# Nanobody substitutions against a Micromonospora carrier domain-containing protein

The target is a carrier domain-containing protein from Micromonospora.

Target sequence: MPTRPELESMLTRLWSEKLNVTPIGVEDNFFALGGDSLLAADLLMDLYDRLGVEVDAAVLFLKPTIAELVDEVLAS

Starting nanobody, numbered sequentially along the chain: QVQLVESGGGVVQPGRSLRLSCAASGFTPNDLYVGWYRQAPGKQRELVASIIIEYNYINYADSVKGRFTISRDNSKNTMYLQMNSLKPEDTAVYYCAKIELDEGGNGEEYWGQGTQVTVSS

This is the structural model for those sequences.
């Protein structure tokens, strides 16, 4: 399991690539930056491919920041 | 007011099937996410199956893969959970849930009242 800084760095890169936005802060809202449900599904598939972790999509819709998603990954 | 109503729960023997329904009232066809969750006594609520509607991305908990199937009937604003090969471990209150995003990207969560499923050995 990656550390919190490693997860934050990875997710910041993924978010920047998916959203085509820089900079990305760990408290930025994925959907407010232009994310949608298709990009969210794509992000979650990338997470599974990289970490083997399945995250309920509801987590991202209700808690749409990098910091919150890291909390969920580390709690799994 | 947005309401979700579950039905189809009951008491069955192991190995049998049940079909749960979740009827939504007042919803538009632009629903973002629908899901089934369950909570057994003394345990945390857990995801059973979900759909991200626009992408039709379906996810199942490992414990139910191959046995349960989630589906939707858009014409009736209804979601279903077909539960085959039921086990005592499936005993729980089953809830349907829906998430909508507002224009600011904030999620709003709606839940039904739950329907009891009991699989007695």

All structures and outcomes here are computed predictions, untested by experiment.

## The CDR loops and the target surface

Binder Y57, in CDR2, rests against target A41. What does Y57M do?

It is predicted to be tolerated, and the starting sequence remains the working design. Methionine still reaches A41, although binder L47 loses contact with target D56. A flexible nonpolar chain can apparently stand in for the ring.

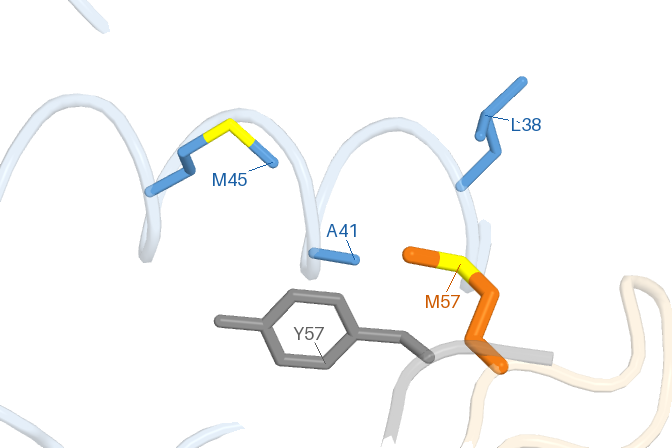
Y57M beside target L38, A41 and M45, with the old side chain gray, the new one orange and target residues blue. Here and below, any dashes link polar atoms that lie close in one sampled model; a bond that most other predictions lack is treated as absent in the text.

Binder G104, in CDR3, only grazes target N29 and A32. How does G104F fare?

Predicted stability is essentially unchanged, so glycine stays. Phenylalanine makes the same marginal contact, suggesting that the ring finds no surface to bury itself against.

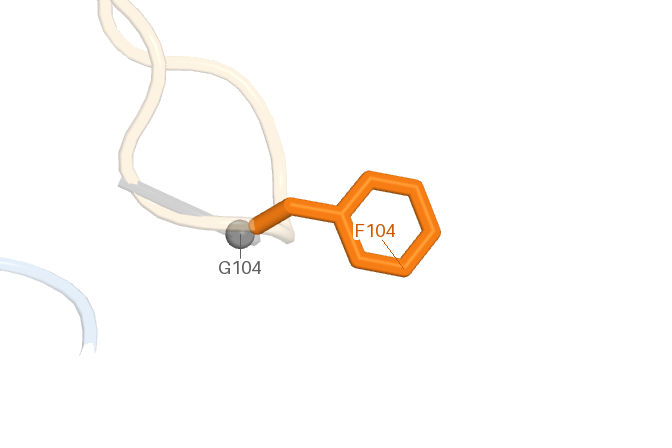
G104F, with no target residue near enough to be drawn.

Binder L32, in CDR1, lies against target F61. What follows from L32V?

The substitution is predicted to stabilize the complex greatly and enters the working design. Valine keeps the F61 contact, while binder Y55 gains contact with target S37 and binder E54 loses its hydrogen bond to that serine. The shorter side chain may let the neighboring loops settle more comfortably.

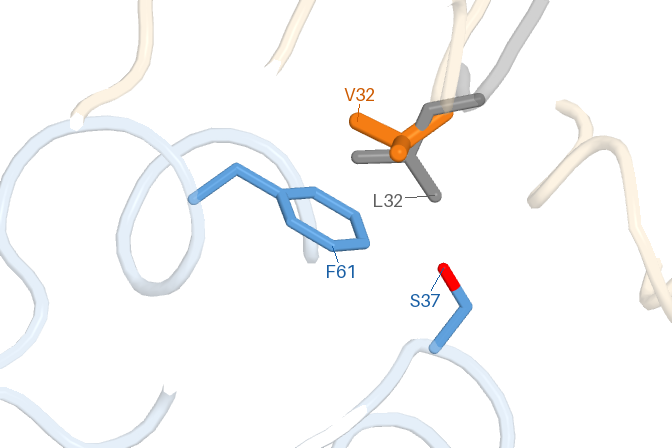
L32V with target S37 and F61.

Binder I52, in CDR2, touches target S37, A41, A57 and F61. What is the effect of I52Y?

It is predicted to be severely damaging and is dropped. Tyrosine retains only A57 and F61. Binder Y33 and Y37 both lose their hydrogen bonds to target D56, and Y33 also leaves target A57. The ring is probably too large for this space and displaces nearby parts of the interface.

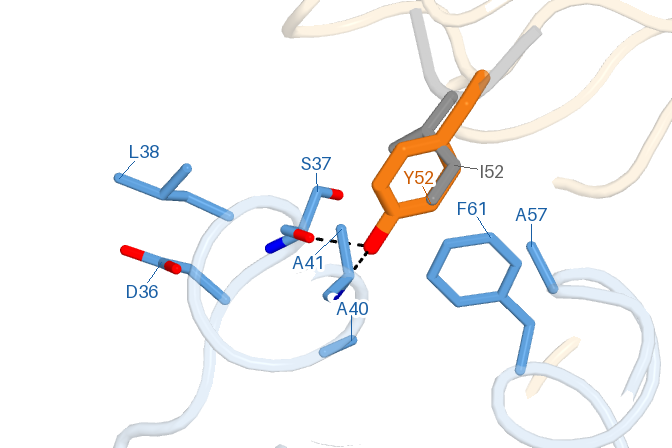
I52Y among target residues including S37, A41, A57 and F61.

Binder V32 contacts target F61, binder Y55 contacts target S37 and L38, and L101 in CDR3 contacts target F31 and F61. What happens with V32T+Y55L+L101R?

This variant is predicted to destabilize the complex strongly and is set aside. No reliable bound arrangement emerges, so its contacts cannot be described. Placing a hydroxyl and a charge against aromatic residues could be costly, but no single substitution can be blamed.

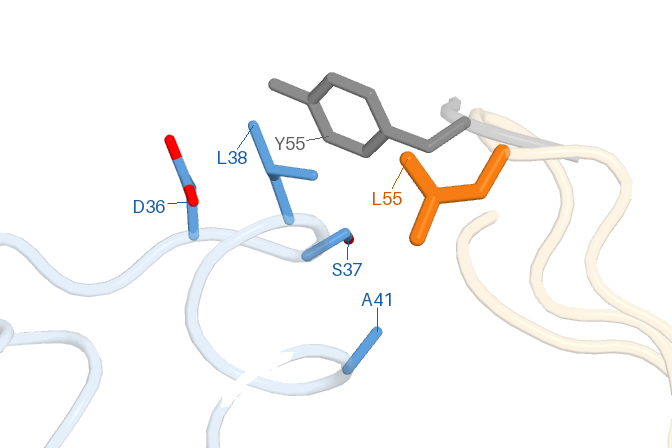
Y55L, one of the three substitutions, with target D36, S37, L38 and A41.

Binder Y33, in CDR1, hydrogen-bonds to target D56 and touches A57, A58 and F61. Binder Y55 meets target S37 and L38, while E108 in CDR3 skims target L62. How does Y33L+Y55L+E108W compare?

The combination is predicted to be advantageous, and all three substitutions carry forward. Binder L33 keeps the three nonpolar contacts without the hydrogen bond, L55 touches only target L38, and W108 remains peripheral. Binder I52 loses target S37 and A41, and binder I99 loses target F61. These contact changes do not explain the gain, and the credit cannot be divided.

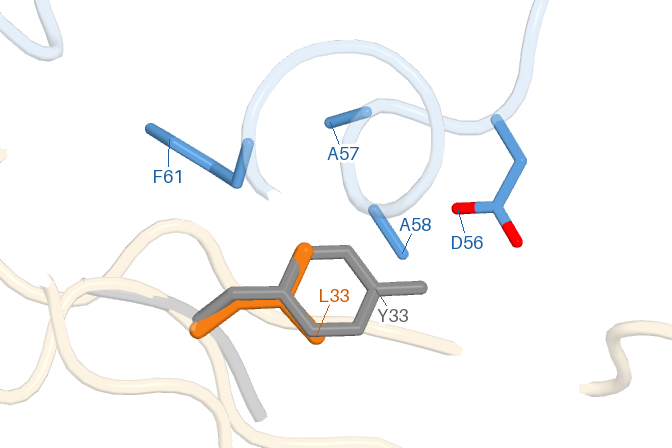
Y33L, one of the three substitutions, with target D56, A57, A58 and F61.

## CDR3 beside target N29 and L62

The backbone of binder G105 hydrogen-bonds to target N29. What does G105Q change?

It is predicted to be damaging, so glycine is retained. Glutamine preserves the backbone bond and adds contact with target A32, but binder N106 loses its hydrogen bond to N29. The loop may depend on glycine's flexibility more than it benefits from extra packing.

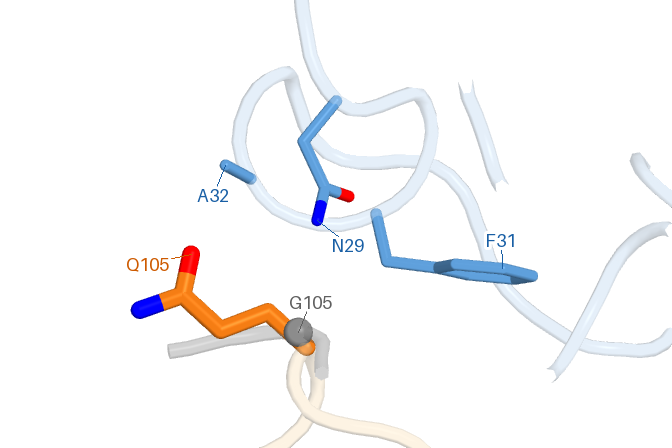
G105Q with target N29, F31 and A32.

Binder E109 sits against target L62. What is the result of E109L?

A large destabilization is predicted, and glutamate stays. Leucine still meets L62, and binder I99 regains target F61, so the contacts leave the loss unexplained. Possibly glutamate suits a partly exposed site, packing with its methylene groups while its charge faces water.

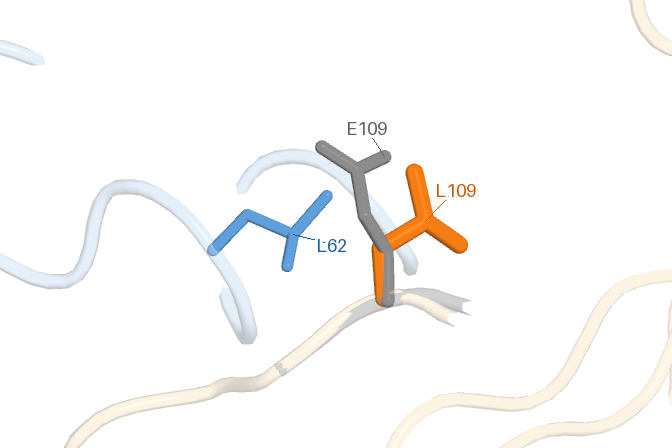
E109L with target L62.

## The CDR2 and CDR3 edges of the interface

Binder L55, in CDR2, leans on target L38. How does L55A fare?

It is predicted to stabilize the complex and joins the working design. Alanine only brushes target S37, L38 and A41, but binder V32 now reaches S37 and binder I52 recovers S37 and A41. Binder N106 loses its hydrogen bond to target N29. Removing bulk seems to let neighboring residues approach the target helix.

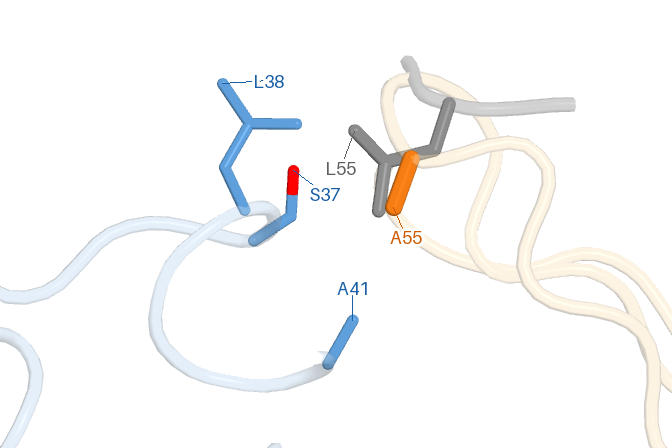
L55A with target S37, L38 and A41.

Binder Y57 now touches target A41, L44 and M45. What happens when Y57F removes its hydroxyl?

The change is predicted to be neutral and is not adopted. Phenylalanine keeps A41 and M45 but loses L44. Together with the methionine variant, this suggests that nonpolar packing suffices here.

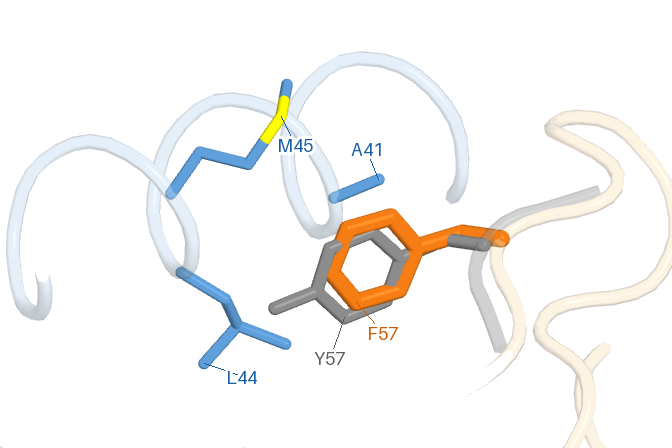
Y57F with target A41, L44 and M45.

Binder G104 still lies at the fringe of target N29 and A32. What does G104Q do?

It is predicted to be tolerated, leaving the working design as it is. Glutamine scarcely engages either residue. With both an aromatic and a polar replacement making little difference, this position probably faces solvent.

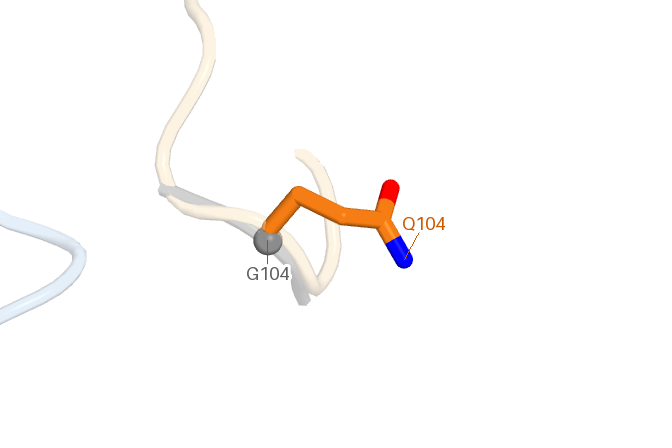
G104Q, with no target residue within drawing distance.

Binder N106 now makes only glancing contact with target N29. How does N106T compare?

No appreciable change in stability is predicted, and asparagine stays. Threonine has no persistent target contact, which suggests that the asparagine side chain contributes little in this design.

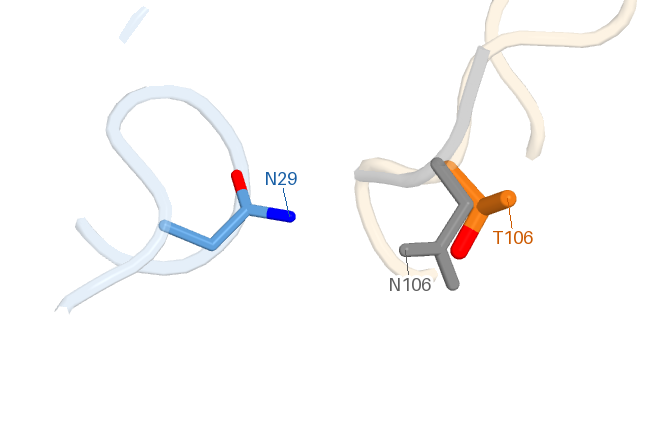
N106T with target N29.

## Around target A41 and F61

Binder A55 lightly touches target S37, L38 and A41. What follows from A55W?

It is predicted to be highly damaging, so alanine remains. Tryptophan packs against L38 and A41, while binder Y57 loses target L44. As the alanine variant suggested, bulk here may hold the rest of CDR2 away from the helix, even when it makes contacts of its own.

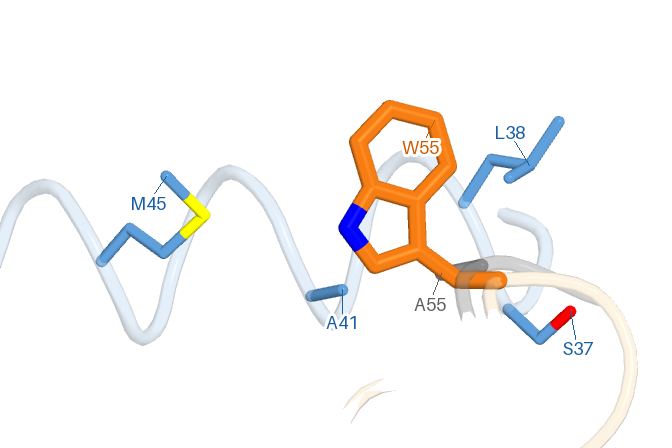
A55W with target S37, L38, A41 and M45.

Binder I52 contacts target S37, A41, A57 and F61. Binder G104 grazes target N29 and A32, and binder N106 grazes N29. What is the effect of I52L+G104L+N106D?

The variant is predicted to destabilize the complex greatly and is discarded. Binder L52 loses target A57, L104 remains marginal, and D106 hydrogen-bonds to target N29. Binder V32, E54 and Y57 lose target S37, L38 and L44, respectively. Disturbed packing around position 52 is a plausible cause, though this variant cannot isolate it.

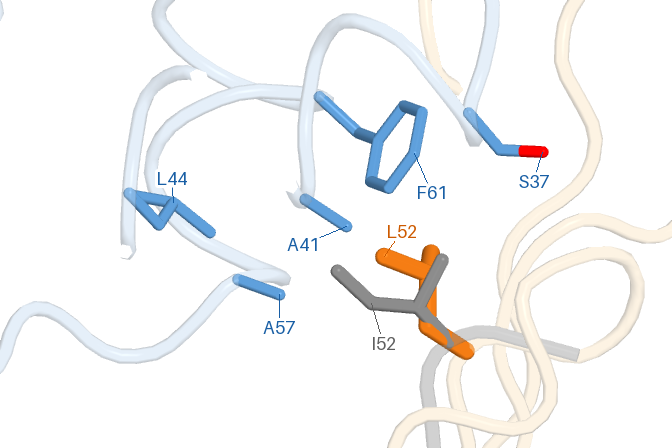
I52L, one of the three substitutions, with target S37, A41, L44, A57 and F61.

With binder I52 starting from those same contacts, what does I52L do alone?

It too is predicted to be severely damaging, and isoleucine stays. Leucine keeps target A41, A57 and F61 but loses S37. Binder V32, Y57 and L101 lose target S37, L44 and F61, respectively. Because the two side chains are isomers, the likely issue is where they branch. This substitution could by itself account for the preceding result.

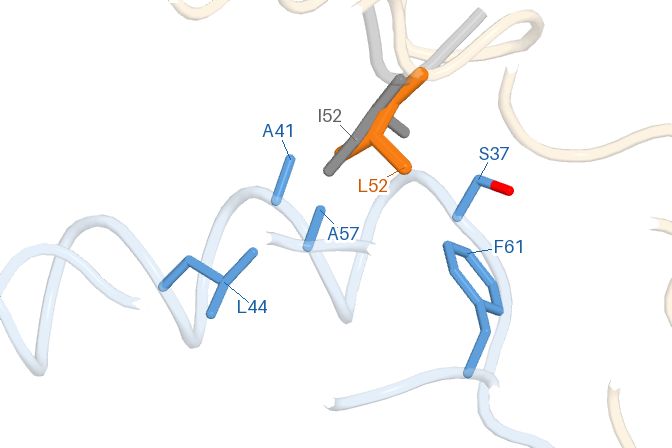
I52L alone, with target S37, A41, L44, A57 and F61.

Binder G107, in CDR3, shares a backbone-to-backbone hydrogen bond with target F61. How does G107R fare?

It is predicted to destabilize the complex sharply and is not kept. Arginine lies against target F61 and P64, but the backbone bond disappears, as does the one from binder G105 to target N29. Glycine probably permits a loop shape that supports both bonds.

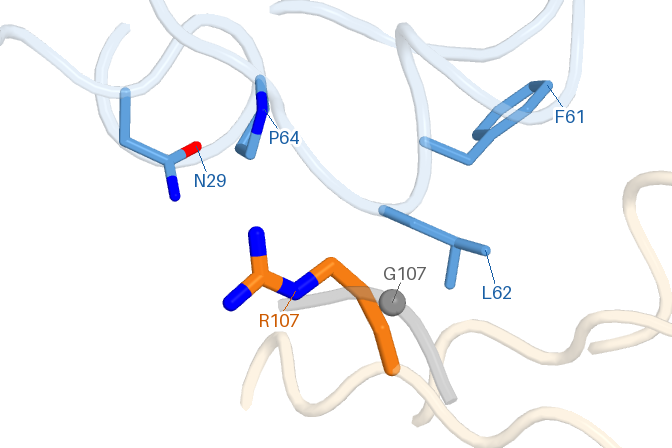
G107R with target N29, F61, L62 and P64.

## The whole interface

The best design of the series carries L32V+Y33L+Y55A+E108W. It is predicted to form a much more stable complex than the starting nanobody, with a confidently modelled interface.

Final sequence: QVQLVESGGGVVQPGRSLRLSCAASGFTPNDVLVGWYRQAPGKQRELVASIIIEANYINYADSVKGRFTISRDNSKNTMYLQMNSLKPEDTAVYYCAKIELDEGGNGWEYWGQGTQVTVSS

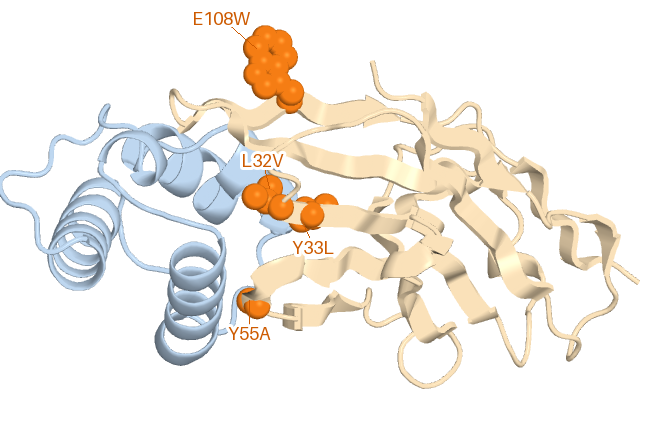
The final complex, with the target pale blue, the binder pale orange and side chains that differ from the start as orange spheres.

The predictions favor compact aliphatic side chains around target F61 and the adjoining helical surfaces, supplied by binder V32, L33, I52, I99 and L101. Shape matters: valine is preferred to leucine at 32, and isoleucine to leucine or tyrosine at 52. Binder position 55 does best small, while 57 accepts tyrosine, phenylalanine or methionine.

Around this core, the predictions favor glycine at binder 105 and 107, whose backbones bond to target N29 and F61, and glutamate over leucine at 109. In the framework, Y37 hydrogen-bonds to target D56 and K65 forms a salt bridge with target E54, though neither binder position is varied here. The single substitutions at binder 104 and 106 offer little. The changes to avoid are added bulk at 52 or 55, altered branching at 52, and replacement of the hydrogen-bonding glycines, even when the new side chain touches more of the target.